The target was a tetratricopeptide repeat protein, possibly a single domain of it: MQTDRLHKLLEFLESEPNDEFLQYALATEYLRLNEVDKALQYFENLVANHPNYTGTYYHLGKLYETLQRKDEALKIYQQGMTITRQKRDNHALSELQSAYNQAAGLYDDDDEDY

The starting binder was a nanobody, numbered sequentially like the target: EVKLVESGGGLVQPGGSLRLSCAASGGDFSLDDFGWYRQTPGKQRDLVADILSVGIPDYGDSVKGRFTISRDNTKNTVYLQMNSLKPEDTAVYYCARLQFIGSPGSVGVSNYWGQGTQVTVSS

Predicted structure:
Amino acid sequence: MQTDRLHKLLEFLESEPNDEFLQYALATEYLRLNEVDKALQYFENLVANHPNYTGTYYHLGKLYETLQRKDEALKIYQQGMTITRQKRDNHALSELQSAYNQAAGLYDDDDEDY
Amino acid sequence: EVKLVESGGGLVQPGGSLRLSCAASGGDFSLDDFGWYRQTPGKQRDLVADILSVGIPDYGDSVKGRFTISRDNTKNTVYLQMNSLKPEDTAVYYCARLQFIGSPGSVGVSNYWGQGTQVTVSS
């Protein structure tokens, strides 16, 4: 049980409630603990309040796929691609494009994007 | 591309110390979690310690209090300070870049691994 690290993250967030790095770390820690609803809440808050934090979109999209919410996953991947393209973050853009194509079934046409 | 290069292993007597380094390239170092694992012949890799992107560590029970994991985001490097080494700490130590991956029905972490560095604790 990883409650000590979770407790420290929550304490740091109380001191810095708007810090996107802490919110992201907390969301991923909740995923490690299988606290899906809490992780989802923090990832959705990140999109709403820190849309330019590009780390969110891949994980939130994958989480929506895990929850069988495919349409929401595709929308989040598209939003992430828009932001990463604007920021010229080609690595993140490539990862998001691949995740989108796989979720949308575009690889069934025998093309493979990295 | 993601690359990890471990260094700092070697031969040391019981009670001694070593500091392992892991130089990371590719991706965004500051967004990722990192870990140190170790493996002895014929066994699976065991988690020694990991450290979150925000610098908060966690340790395996057998090393807690003796080992310290840290990261330097300006050098893209993760460290493992190993104190009070015991013969049972003898292993190949691997740096891992922890990337969170969700899948239907489960949530997992996938790792990118380095080549490993040998640590031998023997009198």

All structures and binding changes here were predicted by a computer model rather than measured.

The first design changed the binder's Phe100 to Ser in CDR3. The phenylalanine had rested against the target's Leu31 and His59, with a backbone hydrogen bond to the histidine. I'd call this mutation a loser for predicted binding, and the starting design remained the incumbent, the best so far. The variant could not be placed reliably on the target, probably because a small polar side chain cannot cover the surface that an aromatic ring does.

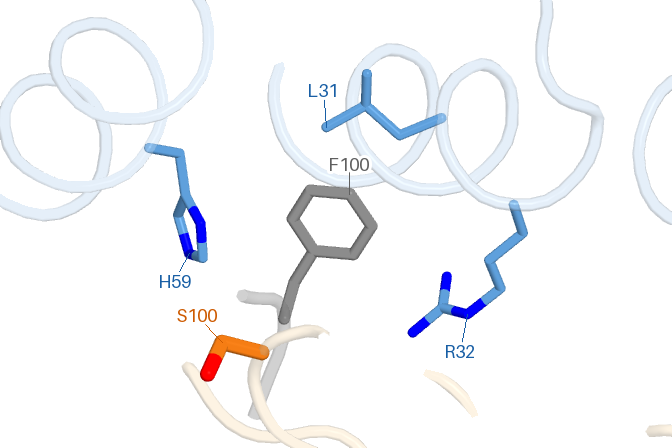
Phe100 to Ser, overlaid on the earlier pose, with the old side chain gray, the new one orange and the target's Leu31, Arg32 and His59 blue. Dashes in these pictures mark polar contacts in a single prediction; some don't hold up in repeat predictions, and the text doesn't count them.

The next design paired Val54 to Trp in CDR2 with Pro104 to Asn in CDR3. The valine had nestled against the target's Phe21, Leu22 and Ala25, while the proline had no consistent partner. This variant was predicted to bind worse and was dropped. No dependable complex emerged. Tryptophan may be too large for the valine's hydrophobic niche, though neither mutation was tested alone.

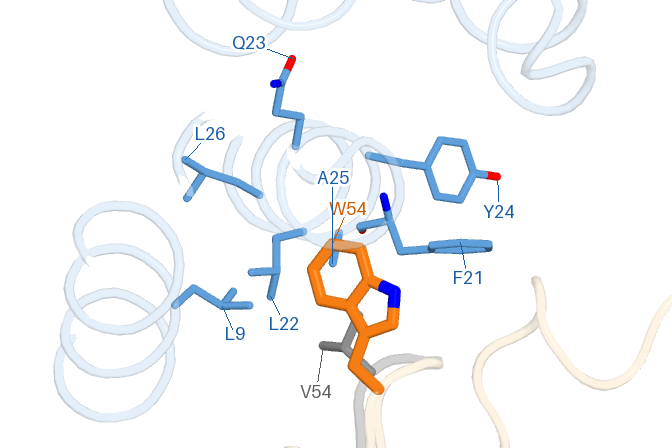
Val54 to Trp, overlaid on the earlier pose, near the target's Phe21, Leu22 and Ala25.

Gly27 to Lys in CDR1 came with Asp50 to Gly in CDR2. The glycine had only grazed the target's His91, whereas the aspartate formed a salt bridge with its Arg5. After these mutations, the binder was predicted to hold on far more loosely than the incumbent. Its position became uncertain. Losing the salt bridge is a plausible cause, but the lysine may have contributed.

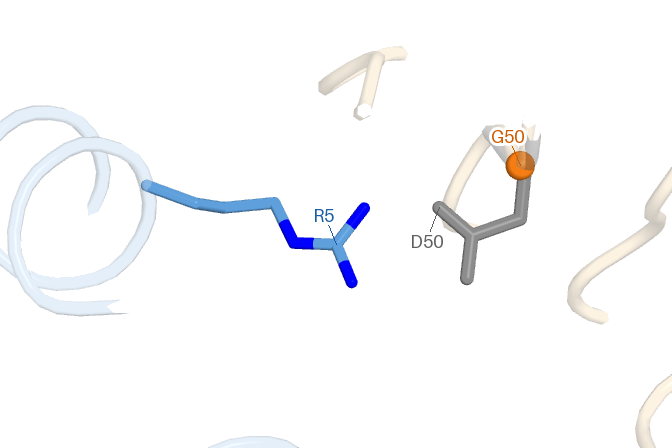
Asp50 to Gly, overlaid on the earlier pose, beside the target's Arg5.

Asp58 to Glu lengthened a CDR2 side chain that lay against the target's Arg5. I'd call it a winner for predicted binding, and it became the incumbent. The glutamate kept that contact and added a salt bridge to the arginine. Its extra methylene probably gave the carboxylate the reach it needed, outweighing a close approach to the like charge of the target's Glu29.

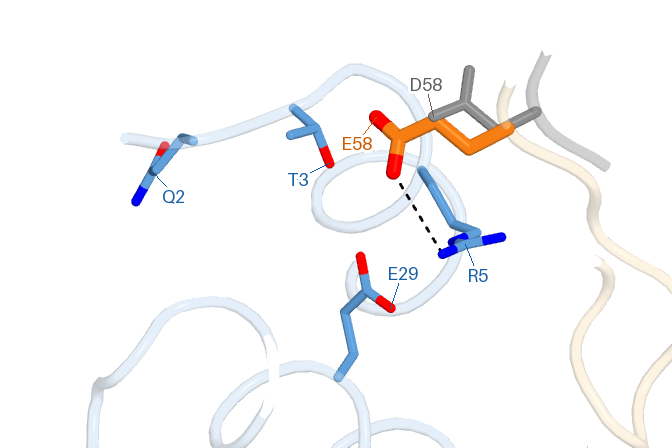
Asp58 to Glu, with the target's Gln2, Thr3, Arg5 and Glu29.

Next door, Pro57 to Glu replaced a residue that just brushed the target's Arg5. The prediction for this variant was weaker binding, so the proline stayed. The glutamate found no steady partner. The binder also lost a backbone hydrogen bond from Ile56 to target Arg5 and a salt bridge from Arg97 to target Glu95. Proline's rigidity may help hold CDR2 in shape.

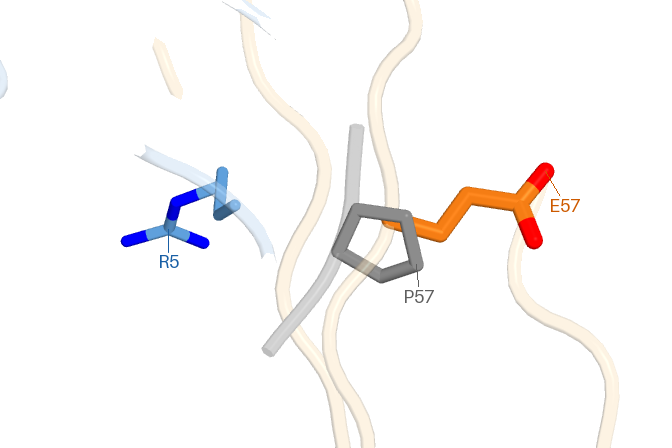
Pro57 to Glu, beside the target's Arg5.

Leu31 to Glu in the binder's CDR1 was combined with Gly102 to Tyr in CDR3. The leucine had leaned on the target's Tyr53, and the glycine had skimmed its Lys62 and Thr66. With both mutations, the modelled grip was far tighter than the incumbent's, and both were carried forward. The glutamate lay against target Tyr24. The tyrosine hydrogen-bonded to target His59 and packed against Lys62 and Leu63, while the binder's Ser103 gained a backbone hydrogen bond to target Thr66. A ring filling vacant space could explain the gain, although this design alone could not separate the two mutations.

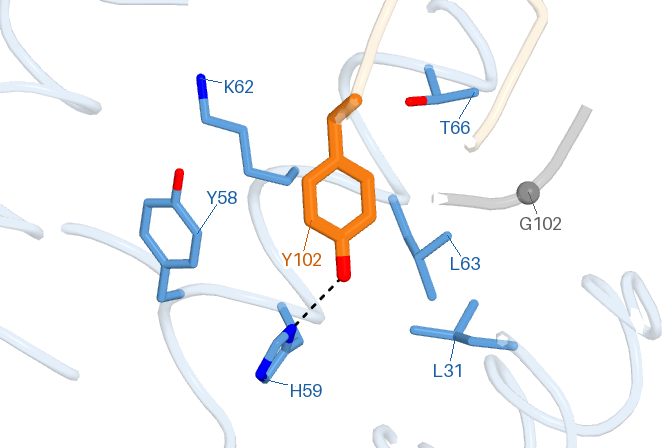
Gly102 to Tyr, with the old binder overlaid on the new pose, near the target's His59, Lys62, Leu63 and Thr66.

Leu52 to Asp put a charge in CDR2 where the leucine had touched the target's Arg5 and Leu9. I'd call it neutral for predicted binding, and the incumbent stood. The aspartate formed a salt bridge with target Arg5 but no longer reached Leu9, and the binder's Glu58 lost its own bridge to that arginine. Even with new backbone hydrogen bonds to the arginine, gains and losses apparently cancelled.

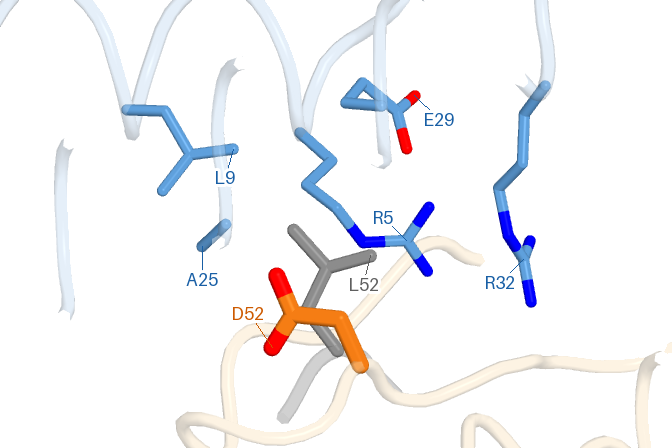
Leu52 to Asp, near the target's Arg5, Leu9 and Glu29.

Glu58 to Asp restored the starting residue at a position that now touched the target's Gln2 and formed a salt bridge with its Arg5. This variant was computed to bind worse, so the glutamate was kept. The shorter side chain made only glancing contact with both residues and lost the bridge, supporting the idea that reach matters here.

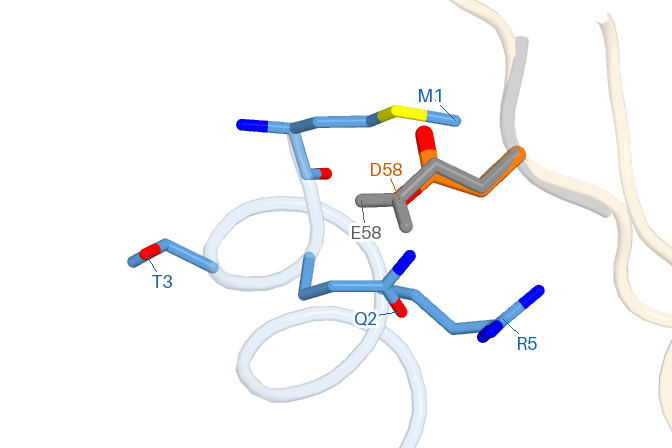
Glu58 to Asp, with the target's Gln2 and Arg5.

Another design joined Asp50 to Glu with Tyr102 to Met. The aspartate had bridged the target's Arg5 and Arg32, and the tyrosine had engaged its His59, Lys62 and Leu63. Afterward, the binder was expected to hold on far more loosely than the incumbent. There was no trustworthy pose to inspect. A longer acid might fit poorly between the arginines, and methionine lacks tyrosine's ring and hydroxyl, so either could be responsible.

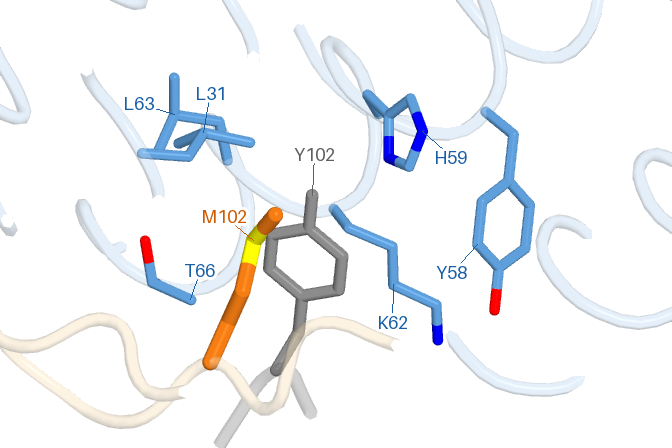
Tyr102 to Met, near the target's His59, Lys62 and Leu63.

Ser53 to Val altered a CDR2 residue in faint contact with the target's Tyr24 and Ala25. I'd count it a loser for modelled binding, and it was set aside. The valine did settle against the alanine, but the binder's Ser103 lost its backbone hydrogen bond to target Thr66. These mixed changes did not clearly explain the result.

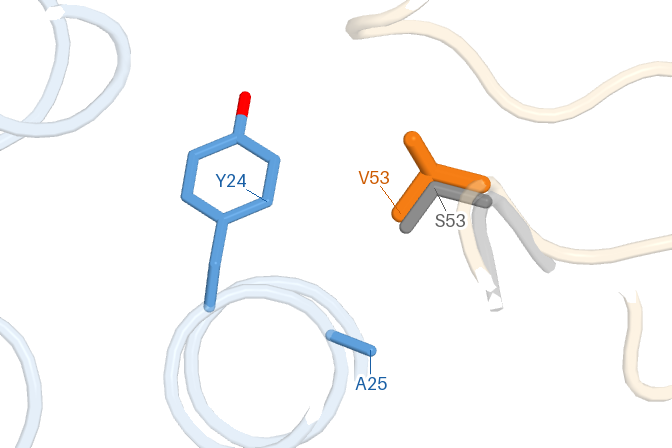
Ser53 to Val, beside the target's Tyr24 and Ala25.

Asp33 to Leu, Leu52 to Ile and Tyr102 to Trp changed all three CDRs together. On the target, the aspartate had formed a salt bridge with Arg32 while sitting near Glu29, the leucine had touched Arg5 and Leu9, and the tyrosine had hydrogen-bonded to His59. The upshot was about the same predicted binding, and the incumbent stayed. The new leucine lay against target Arg32, the isoleucine kept its predecessor's contacts, and the tryptophan covered target Leu31, His59, Lys62 and Leu63 without the hydrogen bond. Added packing may have offset the lost polar interactions.

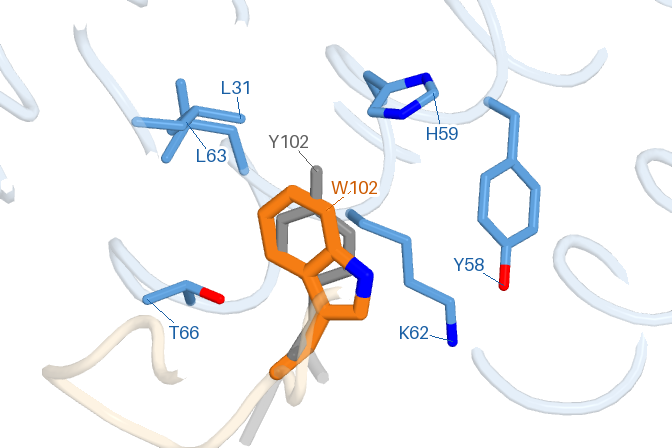
Tyr102 to Trp, with the target's Leu31, His59, Lys62 and Leu63.

Glu31 to Gly and Glu58 to Asp shortened two binder residues, the first resting on target Tyr24 and the second bridging to target Arg5. The predicted hold was then looser than the incumbent's, and neither was kept. The glycine scarcely reached the tyrosine, and the aspartate touched the arginine without a salt bridge. Since Glu58 to Asp had already lost by itself, the glycine's share was unclear.

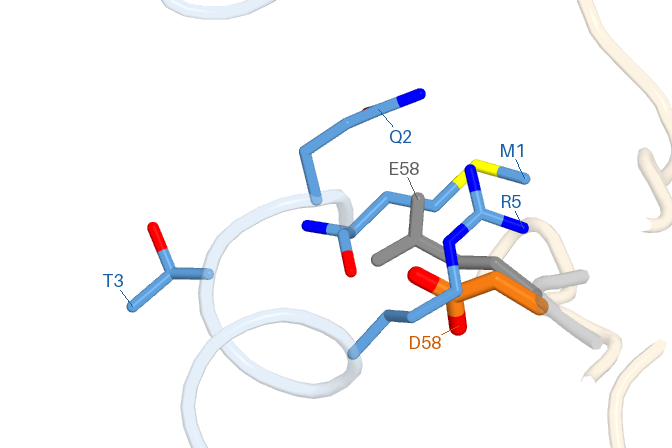
Glu58 to Asp, near the target's Met1, Gln2, Thr3 and Arg5.

Ile56 to His was tried alongside Phe100 to His. The isoleucine had sat among the target's Arg5, Lys8, Leu9 and Phe12, and the phenylalanine among its Thr28, Leu31, Arg32 and His59. I'd call the pair a heavy loser for predicted binding, and it was discarded. The model found no convincing arrangement of the complex. Histidine may be too polar for one or both sites.

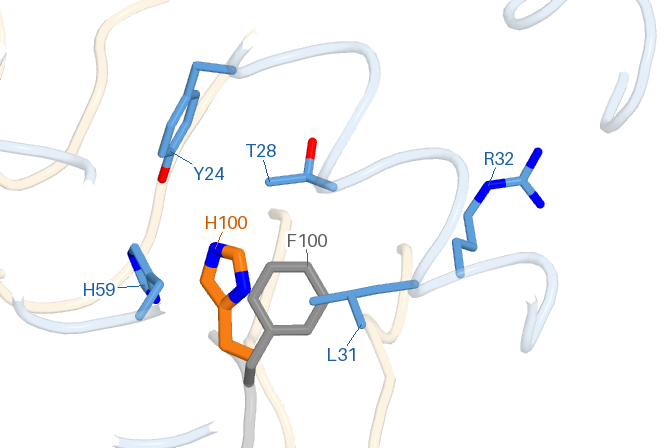
Phe100 to His, with the target's Thr28, Leu31, Arg32 and His59.

Leu98 to Phe enlarged a CDR3 residue that lightly touched the target's Arg32. This variant came out as a weaker predicted binder and was not adopted. The ring made no better contact with the arginine, and the binder's Val54 lost its packing against target Leu22. The added bulk may have nudged the binder without gaining anything locally.

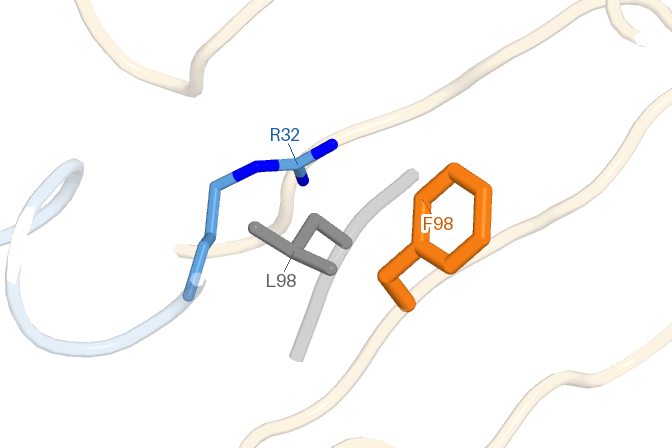
Leu98 to Phe, beside the target's Arg32.

Glu31 to Leu returned the starting residue to CDR1, where the glutamate had lain against the target's Tyr24. After this mutation, the binder was predicted to hold on more tightly, and the design became the incumbent. The leucine contacted target Tyr24, Tyr53 and Gly55 and made a backbone hydrogen bond to the first of these. This aromatic patch seems to prefer a hydrophobic partner. The result also singled out Gly102 to Tyr as the source of the earlier paired gain.

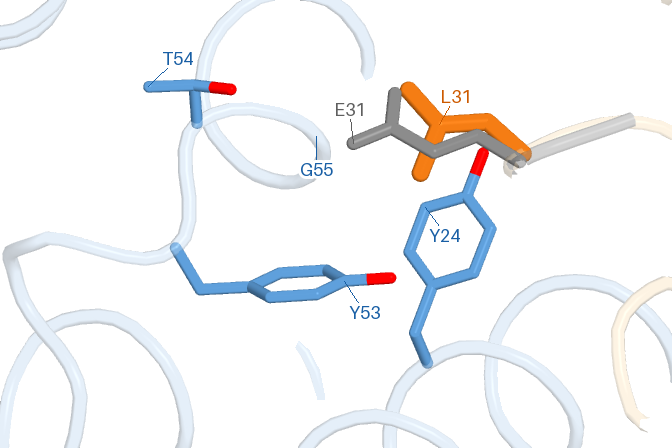
Glu31 to Leu, with the target's Tyr24, Tyr53 and Gly55.

The following design combined Leu52 to Asp, Ser53 to Tyr and Phe100 to Asn. On the target, the leucine had contacted Arg5 and Leu9, the serine had grazed Tyr24 and Ala25, and the phenylalanine had covered Thr28, Leu31, Arg32 and His59. I'd call this a loser by a wide margin for computed binding, and the incumbent remained. No reliable pose was found, as with the other polar replacements of the binder's Phe100. That casts suspicion on the asparagine, though the bulky tyrosine could also have hurt.

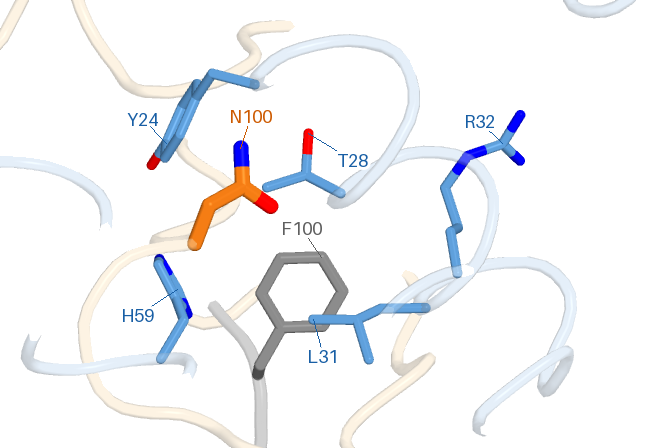
Phe100 to Asn, overlaid on the earlier pose, near the target's Thr28, Leu31, Arg32 and His59.

Tyr102 to Trp and Ser103 to Asp changed neighbors in CDR3. The tyrosine had hydrogen-bonded to target His59 and rested on Lys62 and Leu63, while the serine now only brushed target Thr66. The forecast for this variant was worse binding, and it was dropped. Tryptophan again packed broadly without the hydrogen bond, and the aspartate hardly met the threonine. The missing bond, the new charge or both may have been the cost.

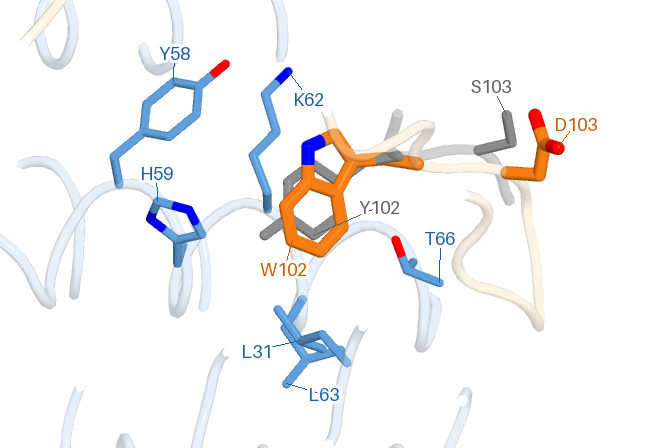
Tyr102 to Trp and Ser103 to Asp, with the target's His59, Lys62, Leu63 and Thr66.

Asp33 to Ile removed a CDR1 charge that, in this incumbent, sat near the target's like-charged Glu29. With this mutation, the modelled hold was looser, so the incumbent was unchanged. The isoleucine made only marginal contact with target Thr28 and Arg32, and the binder's Glu58 now lay near target Glu29. One repulsion may have been traded for another, with little packing in return.

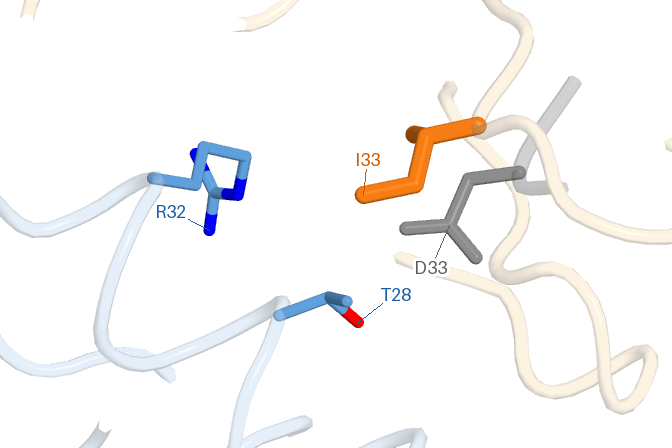
Asp33 to Ile, beside the target's Thr28 and Arg32.

Asp33 to Ile was then combined with Leu52 to Asp and Leu98 to Asp. The old residues had, respectively, sat near target Glu29, touched target Arg5 and Leu9, and grazed target Arg32. I'd call the trio a winner for predicted binding, and it became the incumbent. The binder's Asp98 formed a salt bridge with target Arg32, its Ile33 packed against the same arginine, and its Asp52 lay against target Arg5. Binder Ser53 also settled against target Tyr24, and binder Ile56 regained its backbone hydrogen bond to target Arg5. Neither of the first two mutations had helped alone, which suggests a role for Asp98 or for the combination, but Asp98 was never tested by itself.

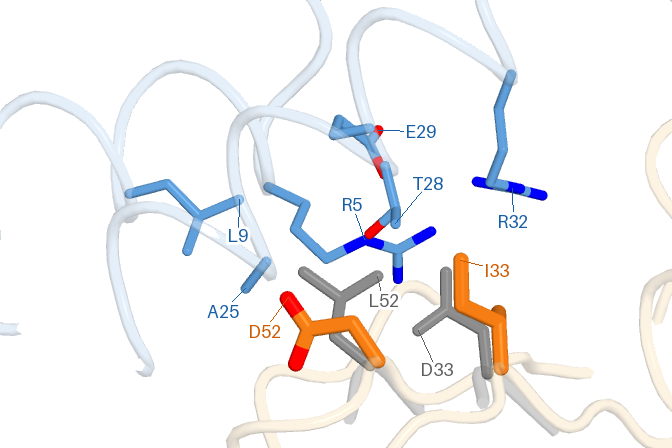
Leu52 to Asp and Asp33 to Ile, with the target's Arg5, Leu9, Glu29 and Arg32.

That design was the best overall, with a confidently modelled interface and far better predicted binding than the start. It carried Asp33 to Ile, Leu52 to Asp, Asp58 to Glu, Leu98 to Asp and Gly102 to Tyr.

Its sequence was: EVKLVESGGGLVQPGGSLRLSCAASGGDFSLDIFGWYRQTPGKQRDLVADIDSVGIPEYGDSVKGRFTISRDNTKNTVYLQMNSLKPEDTAVYYCARDQFIYSPGSVGVSNYWGQGTQVTVSS

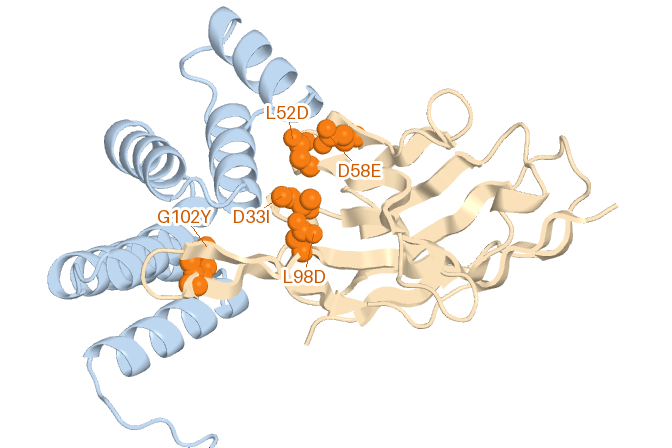
The whole final complex, with the target pale blue, the binder pale orange and the side chains that differ from the start as orange spheres.

Overall, the predictions favored acidic side chains around the target's Arg5 and Arg32. The binder's Asp50 bridged both, Glu58 reached the first better than aspartate did, and Asp98 paired with the second in the company of Ile33 and Asp52. Elsewhere they favored hydrophobic packing: binder Leu31 on target Tyr24 and Tyr53, binder Val54 on target Phe21 and Ala25, and binder Ile56 on target Leu9 and Phe12. In CDR3 they favored two aromatics, Phe100 against target Leu31 and His59, and Tyr102, which both hydrogen-bonded to that histidine and covered target Lys62 and Leu63.

The single mutations argued against serine at binder position 100, a shorter acid at 58, glutamate in place of Pro57, valine at 53, phenylalanine at 98 and isoleucine at 33 on its own. Replacing the binder's Asp50, enlarging Val54 or making Ile56 polar also looked best avoided, though those mutations were seen only in combination with others.